An antibody Fv against a CsbD-like domain-containing protein

The antibody covered a largely helical surface of a CsbD-like domain-containing protein, where nonpolar side chains lay among charged and polar ones, and reached the target's C-terminal tail. All structures and binding outcomes here were computational estimates, and none was measured.

Target sequence: MNWDQVEGKWKEMSGNIKAKWGDLTDQELTELDGNREALEGKIQAKYGKTKEQAKQEVDDFLNGN

Starting Fv: VH: QVQLVQSGAEVKKPGSSVKVSCKASGGSLSNHRISWVRQAPGQGLEWMGWIFPIVEKTNYAQKFQGRVIITADESSNTAYMELNSLKSEDTAVYYCAKNFSPSAGSRSVSTGGILDIWGQGTMVTVSS VL: DIVLTQTPLSLPVSLGDQASISCRSSQSLLDSNGNSNLHWYLQKPGQSPKLLIYKVSNRFSGVPDRFSGSGSGTDFTLKISRVEAEDLGVYFCSQKLRNSPLTFGAGTKLELK

Here is the predicted structure of the unmutated complex.
Amino acid sequence: MNWDQVEGKWKEMSGNIKAKWGDLTDQELTELDGNREALEGKIQAKYGKTKEQAKQEVDDFLNGN
Amino acid sequence: QVQLVQSGAEVKKPGSSVKVSCKASGGSLSNHRISWVRQAPGQGLEWMGWIFPIVEKTNYAQKFQGRVIITADESSNTAYMELNSLKSEDTAVYYCAKNFSPSAGSRSVSTGGILDIWGQGTMVTVSS
Amino acid sequence: DIVLTQTPLSLPVSLGDQASISCRSSQSLLDSNGNSNLHWYLQKPGQSPKLLIYKVSNRFSGVPDRFSGSGSGTDFTLKISRVEAEDLGVYFCSQKLRNSPLTFGAGTKLELK
């Protein structure tokens, strides 16, 4: 899993993140600052997903699924 | 709007290698998954693999594992596909293509196989 | 790998005809969100493939409404209500499911009688 690379490139990745999860605001993306667990928490809250569903969606994003 | 322009046609001998380039314009390549797909003369389409440059991740079709190397150079906004140990059956047109990313607000996570922008193709002929 | 079987392989038509192309998958293309992950491309003579329809029935930008897609699970259909000359070429279906490679059907050539 290459999350360390996403964390290091967070500002560049924020557009891709917002395209995938459009309910996230620009301010929320800035506050997340590349924290995977925080992103998963926002997905759970904004989209009504379980912890496992949010984790799977982030894995799918990284793996082209 | 992203556009993909590929390097020119190549004629190769069996056992050699080829490296095809795919230069993006109108947008950054690093933000997109770029797939490579080939088409032998008169035949269908065969997916070879993709690269997601910003996370430095690749995925190769099993058939090509060990023979194909897909890379990207962010400074030149160019992706590359290298195919080694060429055989006559590798004669094909090779395409690069960008994965489609739907508009913001989508809840769908399954867009990894939708190819919306294609390069013009690069003919690679392998003959002795 | 998931095999996509297209029928017919060749479809001769006259301009103005309706055309119907079938794609059948060796296994269900439904994902956990209820979407069927079946897509259609047109490759005109001498050109690269172009995306027509994604996820069964969504027309890509600029695709005329005479193109429509339908189906679910394993059986899918692309329809052209009135064939025009610019519609001639080879139609490919494709799929991508989680943890499986992207695969294409063998193609259906739409050609004049």
């Amino acid at each position: 899993m290459n999350w360390d690379q996403v964390e290091g490139k967070w500002k560049e990745m924020s557009g891709n993140i917002k395209a995938k999860w459009g309910d996230l605001t620009d301010q929320e993306l800035t506050e997340l600052d590349g924290n995977r667990e925080a992103l998963e928490g926002k997905i759970q809250a904004k989209y009504g997903k379980t912890k496992e569903q949010a984790k799977q969606e982030v894995d799918d994003f990284l793996n082209g699924n | 709007q992203v556009q993909l322009v590929q390097s020119g046609a190549e004629v190769k001998k069996p056992g050699s290698s080829v490296k095809v380039s795919c230069k993006a314009s109108g947008g950054s390549l690093s933000n997109h998954r770029i797939s490579w797909v080939r088409q032998a003369p008169g035949q269908g389409l065969e997916w070879m693999g993709w690269i997601f440059p910003i996370v430095e991740k690749t995925n190769y079709a099993q058939k090509f594992q060990g023979r194909v190397i897909i890379t990207a150079d962010e400074s030149s906004n160019t992706a590359y596909m290298e195919l080694n140990s060429l055989k006559s059956e590798d004669t094909a047109v090779y395409y690069c293509a960008k994965n489609f990313s739907p508009s913001a607000g989508s809840r769908s996570v399954s867009t990894g196989g939708i190819l919306d922008i294609w390069g013009q193709g690069t003919m690679v002929t392998v003959s002795s | 790998d998931i095999v996509l079987t297209q029928t017919p392989l060749s479809l001769p038509v006259s301009l103005g005809d309706q055309a119907s192309i079938s794609c059948r998958s060796s296994q269900s293309l439904l994902d956990s969100n209820g979407n069927s992950n079946l897509h259609w491309y047109l490759q005109k003579p001498g050109q690269s493939p172009k995306l027509l329809i994604y996820k069964v029935s969504n027309r890509f930008s600029g695709v005329p409404d005479r193109f429509s897609g339908s189906g679910s699970g394993t059986d899918f259909t692309l329809k052209i209500s009135r064939v025009e000359a610019e519609d001639l070429g080879v139609y490919f279906c494709s799929q991508k499911l989680r943890n499986s490679p992207l695969t294409f059907g063998a193609g259906t050539k739409l050609e004049l009688k």

The prefixes H: and L: mark the antibody's heavy and light chains, and target residues have no prefix. Numbering is sequential along each chain and follows no antibody scheme. At the start, the heavy-chain loop CDR-H2 met the helix bearing Q5, K9, E12 and M13, as well as N63 and G64. CDR-H3 hydrogen-bonded to K20, and the light-chain loop CDR-L3 engaged Q56, D60 and N65. Each trial was made on the baseline, the best design up to that point, and compared with it.

Trial 1. H:S103L + L:R98L reduced predicted binding, and the baseline stood. In CDR-L3, L:R98 had formed a salt bridge with D60 and lain against Q56 and N65, whereas H:S103 in CDR-H3 had only grazed A19. The variant could not be placed reliably on the target. Leucine cannot pair with a carboxylate, so the missing charge was a plausible cause, though neither swap was tested alone.

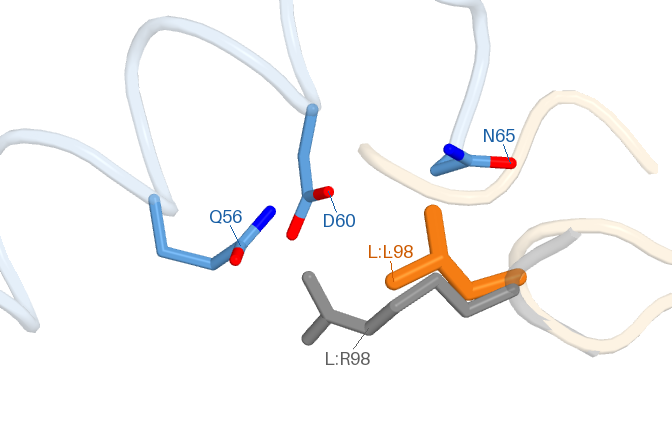
L:R98L overlaid on the earlier design's pose, with the old side chain gray, the new one orange, and target residues Q56, D60 and N65 blue. In every panel, a dashed line is a polar contact in that particular model; only those that persist from model to model count as bonds in the text.

Trial 2. H:F52W improved predicted binding and was carried forward. The phenylalanine in CDR-H2 had scarcely reached M13, N16, F61 and L62, while tryptophan rested against them all. Its larger ring probably filled this mostly nonpolar patch more completely. H:V55 also gained packing against M13, and L:N99 lost a backbone hydrogen bond to N65.

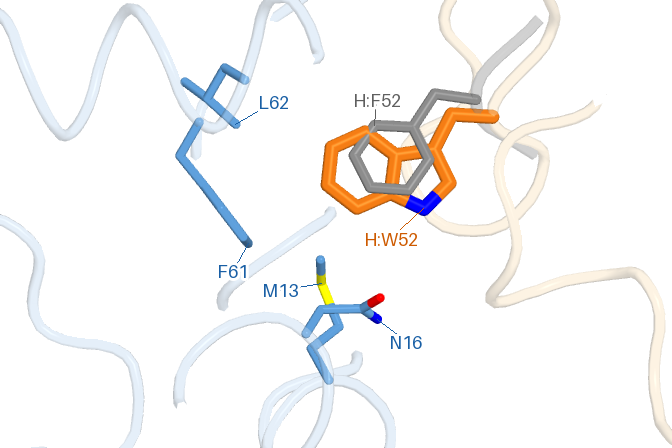
H:F52W with target residues M13, N16, F61 and L62.

Trial 3. With H:E56R + H:S110G, predicted binding was essentially unchanged, and neither swap was kept. H:E56 in CDR-H2 had hydrogen-bonded to Q5, which arginine merely brushed, and H:110 in CDR-H3 made only faint contact either way. New hydrogen bonds from H:K57 to the L62 backbone and from the H:N99-bearing position were not both on the heavy chain: the second came from the backbone of L:N99, to N65, and together they may have offset the loss.

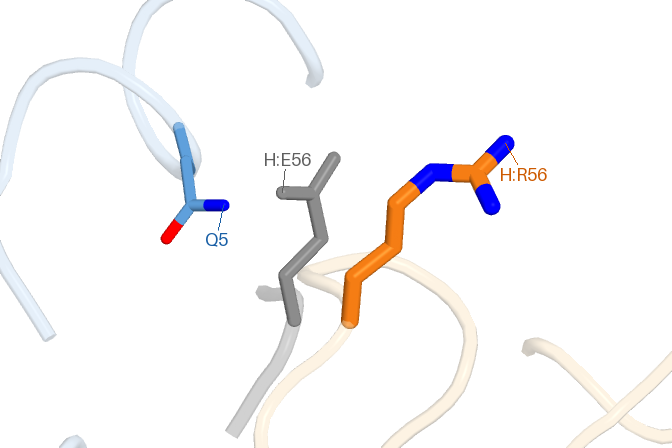
H:E56R beside target residue Q5.

Trial 4. H:V55P + L:R98Y made the Fv far less likely to bind, by the model, and was discarded. H:V55 in CDR-H2 had nestled against M1, V6 and M13, and L:R98 had paired with D60. No dependable complex emerged for the variant. Proline restricts the backbone and tyrosine lacks arginine's charge, so either swap could have been responsible.

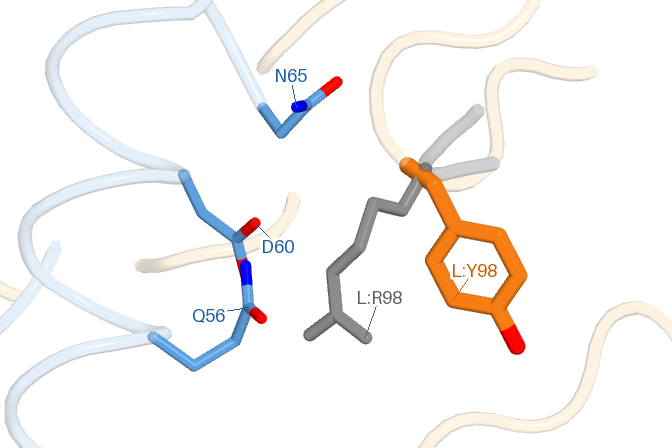
L:R98Y overlaid on the earlier pose, with target residues Q56, D60 and N65.

Trial 5. H:S108R underperformed the baseline in silico and was dropped. This CDR-H3 serine had sat against Y47 and hydrogen-bonded to E57, while the arginine variant had no clear binding geometry. Although arginine might seem a natural partner for E57, it may have been too bulky for this part of the loop.

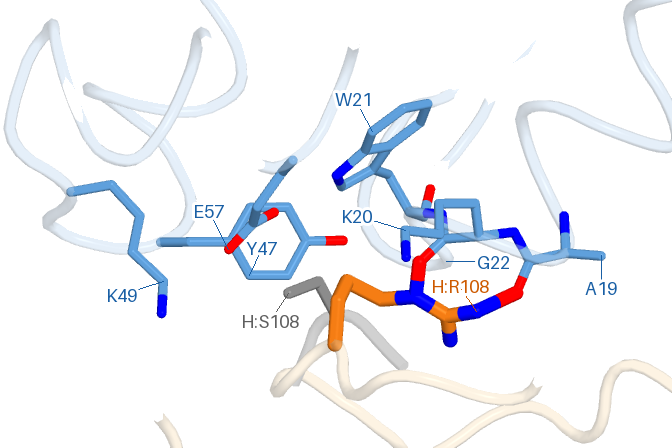
H:S108R amid target residues including K20, Y47, K49 and E57.

Trial 6. H:V55I + H:R107K outperformed the baseline by a wide margin in silico and replaced it. Valine at H:55 had contacted M1, V6 and M13. Isoleucine lay against Q5, V6 and M13 and added a hydrogen bond from its backbone to Q5. Nearby, H:E56 lost its bond to Q5, and H:K57 gained one to the L62 backbone. In CDR-H3, both residues at H:107 only skimmed K20 and Y47. The contacts suggested a better CDR-H2 fit, but the swaps' contributions were not separated.

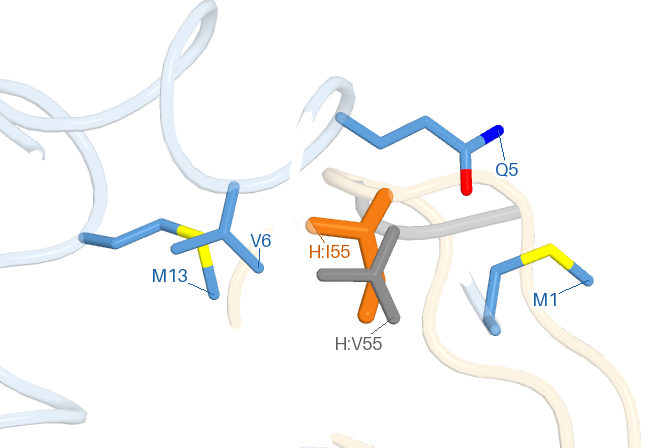
H:V55I with target residues M1, Q5, V6 and M13.

Trial 7. After H:K57R + H:P102L, predicted binding was reduced, so the baseline stayed. Arginine reproduced lysine's hydrogen bonds to N63 and the L62 backbone, and leucine in CDR-H3 touched A19 as lightly as proline had. H:T111 lost its side-chain hydrogen bond to the N65 backbone, but contacts at the swapped positions did not explain the decline.

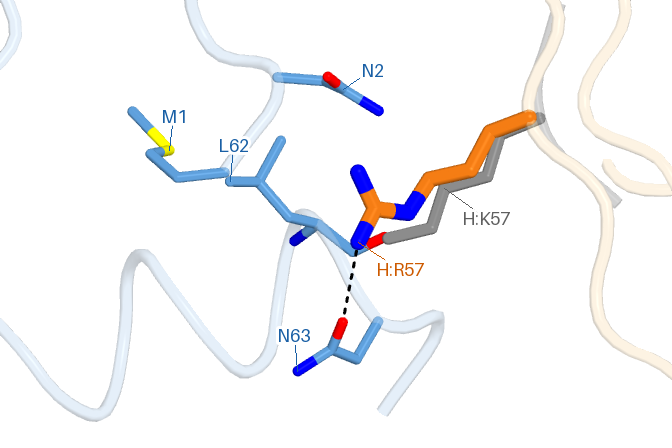
H:K57R with target residues M1, N2, L62 and N63.

Trial 8. The H:T111I + H:G112S variant was less likely to bind, by the model, and was set aside. H:T111 in CDR-H3 had hydrogen-bonded to the N65 backbone through both its own backbone and its hydroxyl, while H:G112 lay just within reach of G64 and N65. Neither replacement kept a stable contact. Removing the hydroxyl or the glycine's flexibility may have drawn the loop off the tail. Elsewhere, H:R33 gained a bond to the F61 backbone and H:K57 lost its bond to L62.

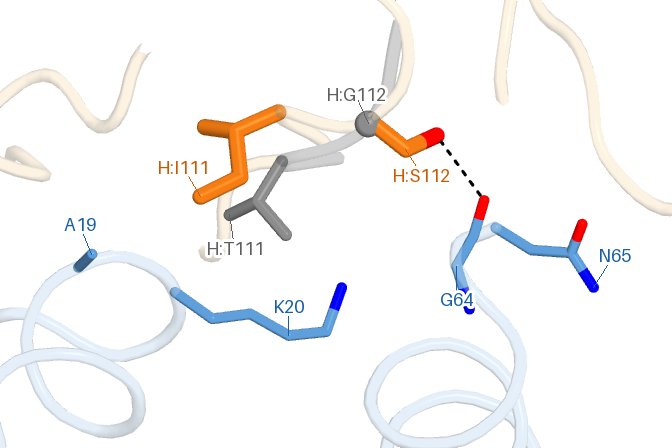
H:T111I + H:G112S with target residues A19, K20, G64 and N65.

Trial 9. L:N33G lowered predicted binding and was not retained. The CDR-L1 asparagine had hydrogen-bonded to K49, whereas glycine made no lasting contact. The bond from the H:T111 hydroxyl to N65 also disappeared, so the cost may have reflected both the missing amide and a shift in CDR-H3.

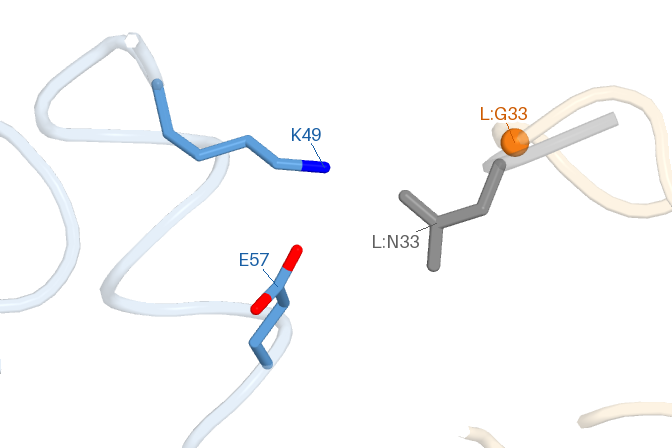
L:N33G near target residues K49 and E57.

Trial 10. H:S101M + H:A104F roughly matched the baseline in silico and was not adopted. Within CDR-H3, methionine settled against N16 and A19, where serine had only brushed A19, and H:T111 also gained packing against A19. Phenylalanine lost alanine's faint contacts with A19, K20 and G22. A gain and a loss may have cancelled, or neither may have mattered much.

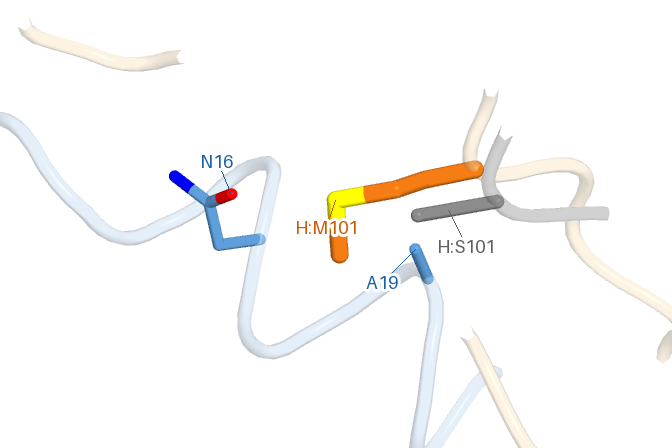
H:S101M with target residues N16 and A19.

Trial 11. H:S103V left predicted binding about the same, and the baseline was kept. Serine had grazed K18 and A19, and valine grazed only A19, although H:T111 again gained packing there. The position seemed too peripheral for a small nonpolar group to help.

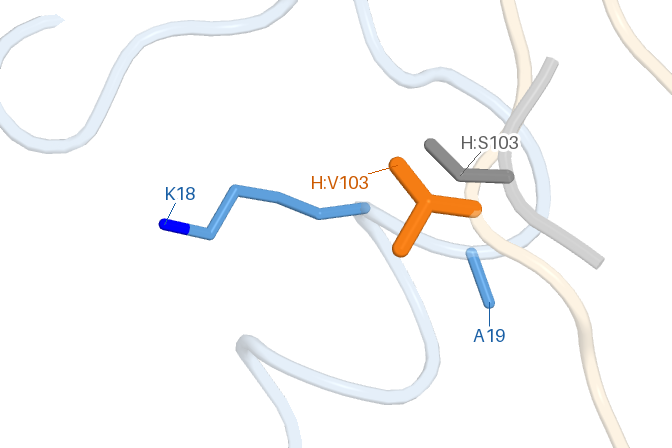
H:S103V beside target residues K18 and A19.

Trial 12. H:I55G + H:G105A sharply reduced predicted binding and was rejected. H:I55 had covered Q5, V6 and M13, while H:G105 in CDR-H3 had hardly met G22, D23 and Y47. The variant's placement was uncertain. Stripping away the isoleucine side chain plausibly left a gap in the nonpolar interface, though the alanine could also have contributed.

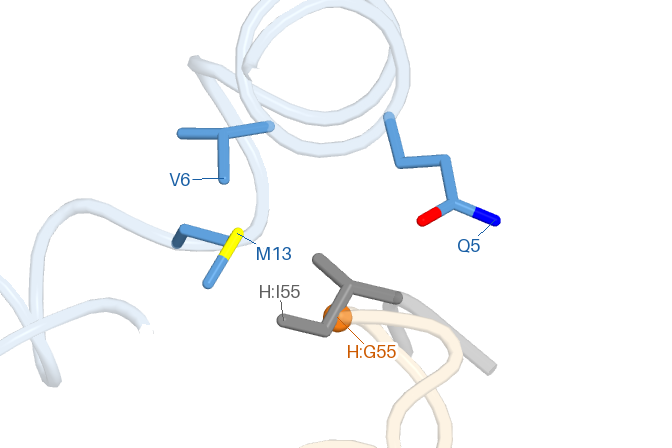
H:I55G overlaid on the earlier pose, with target residues Q5, V6 and M13.

Trial 13. H:W50S underperformed in silico, and the tryptophan stayed. Its ring in CDR-H2 had leaned on N63, whereas serine held no consistent contact. H:K57 lost its hydrogen bonds to L62 and N63, and H:T111 lost its hydroxyl bond to N65. New contacts by H:R33, H:K57 and L:R98 apparently did not compensate. The ring may have helped align the polar groups around it.

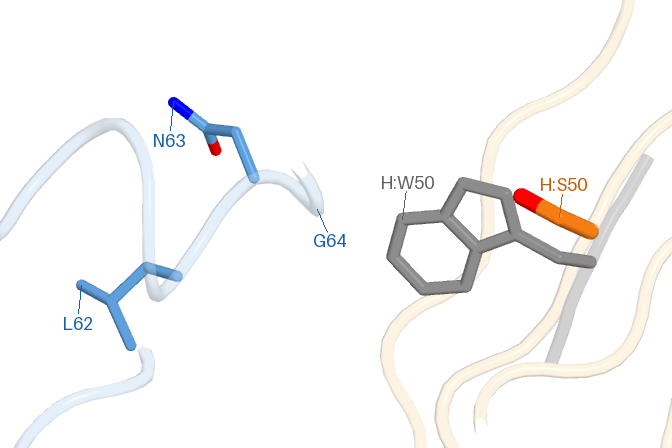
H:W50S with target residues L62, N63 and G64.

Trial 14. With H:I54E, the Fv was much less likely to bind, by the model, and the baseline held. This CDR-H2 isoleucine had fitted against K9, E12 and M13, and the glutamate variant yielded no trustworthy arrangement. Despite the nearby K9, a carboxylate was probably costly to bury beside M13 and may have been repelled by E12.

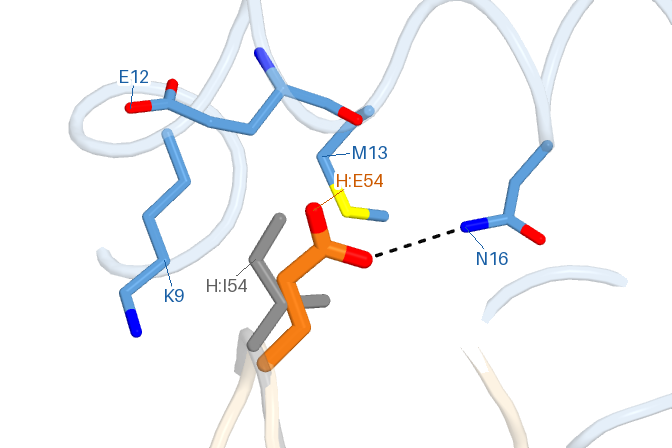
H:I54E with target residues K9, E12, M13 and N16.

Trial 15. H:S30K + H:S108G improved predicted binding and became the baseline. In CDR-H1, lysine formed a salt bridge with E12 where serine had made no regular contact. Glycine at H:108 gave up the contacts with Y47 and E57 and hydrogen-bonded through its backbone to K20, while H:S106 gained bonds to the backbones of A19, K20 and G22. Hydrogen bonds from H:V109 to the K20 backbone, the H:T111 hydroxyl to N65 and L:N33 to K49 were lost, so these were dispensable in this setting. The charge pair, a resettled CDR-H3 or both could have produced the gain.

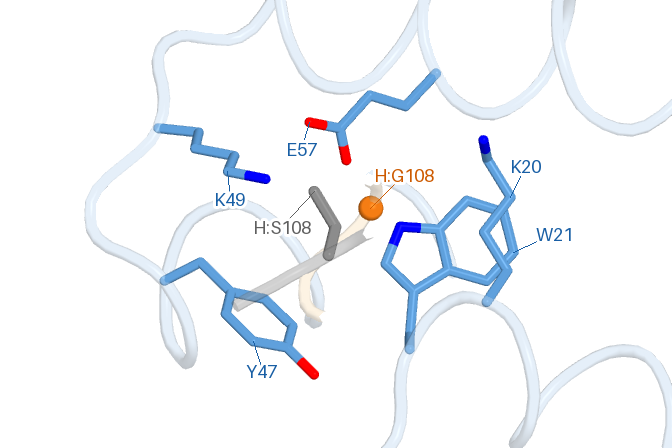
H:S108G with target residues K20, W21, Y47, K49 and E57.

Trial 16. H:S101W + L:L97K made the Fv more likely to bind, by the model, and both swaps were kept. Tryptophan spread over N16, A19 and F61, where serine had scarcely met A19. H:N31 gained hydrogen bonds to N16 and the E12 backbone, and H:K57 reached M1, while H:S110 lost its packing against N65. In CDR-L3, L:97 only skirted N65 before and after. Reaching F61, which methionine had not done in trial 10, may have mattered, although the tryptophan was never tested alone.

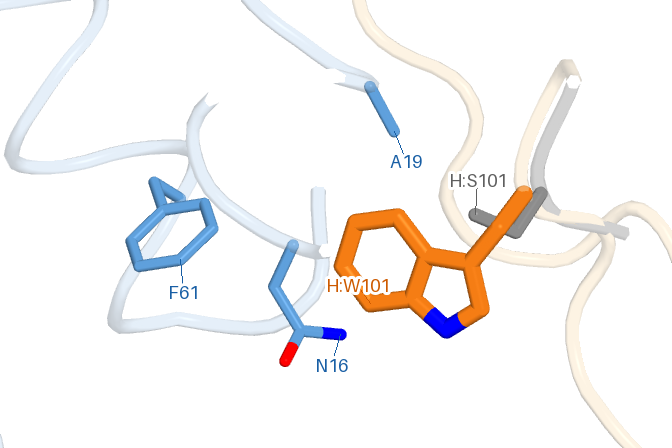
H:S101W with target residues N16, A19 and F61.

Trial 17. H:G105M + L:R98Q underperformed the baseline in silico and was not kept. Glutamine stayed against D60 and N65 but replaced the D60 salt bridge with a hydrogen bond and let go of Q56. Methionine lost glycine's light contacts with K18, A19 and G22, and a bond to the K20 backbone passed from H:S106 to H:K107. The lost charge was a plausible cause, as was disturbance of CDR-H3.

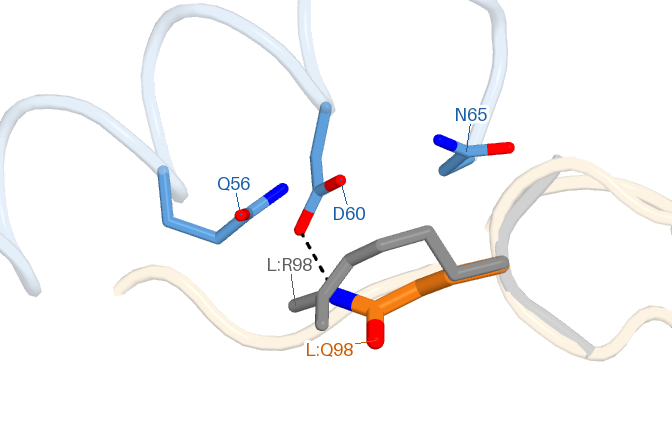
L:R98Q with target residues Q56, D60 and N65.

The best design overall came from trial 16 and was far more likely to bind than the starting Fv, by the model, with a confidently predicted interface. It carried H:S30K + H:F52W + H:V55I + H:S101W + H:R107K + H:S108G + L:L97K.

Final Fv: VH: QVQLVQSGAEVKKPGSSVKVSCKASGGSLKNHRISWVRQAPGQGLEWMGWIWPIIEKTNYAQKFQGRVIITADESSNTAYMELNSLKSEDTAVYYCAKNFWPSAGSKGVSTGGILDIWGQGTMVTVSS VL: DIVLTQTPLSLPVSLGDQASISCRSSQSLLDSNGNSNLHWYLQKPGQSPKLLIYKVSNRFSGVPDRFSGSGSGTDFTLKISRVEAEDLGVYFCSQKKRNSPLTFGAGTKLELK

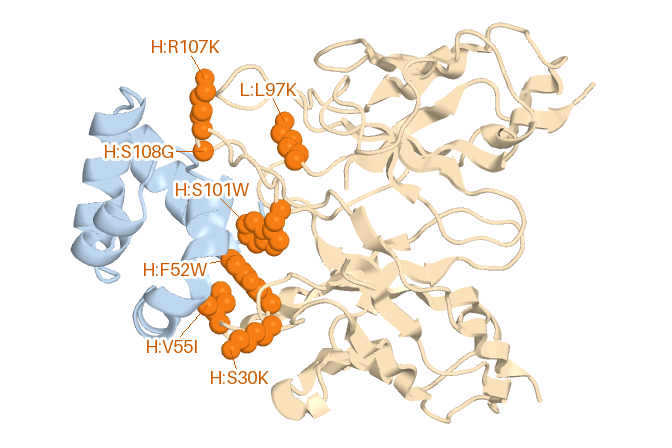
The whole final complex, with the target pale blue, the binder pale orange and the side chains that differ from the start as orange spheres.

The predictions favored a binder that covered the patch around V6, M13, N16, A19 and F61 with large nonpolar side chains: tryptophan at H:52 and H:101, and isoleucine at H:54 and H:55. Tryptophan at H:50 extended the packing to N63 and G64. The evidence was most direct for H:50, H:52 and H:54, each of which was swapped alone.

Around that core, the favored design placed positive charges opposite acidic residues, H:K30 at E12 and L:R98 at D60, and kept H:K57 hydrogen-bonded to L62 and N63. Much of CDR-H3 bonded to the target backbone through small residues, with H:S106 and H:G108 near K20, and H:T111 and H:G112 at N65.

The predictions disfavored an acid at H:54, arginine at H:108, and trimming H:W50 or L:N33. Designs with glycine or proline at H:55, a larger residue at H:105 or a neutral one at L:98 also fared worse in silico, though each carried a second swap. Extra nonpolar bulk at H:102 to H:104, on the fringe of the interface, brought no predicted gain in the variants tried.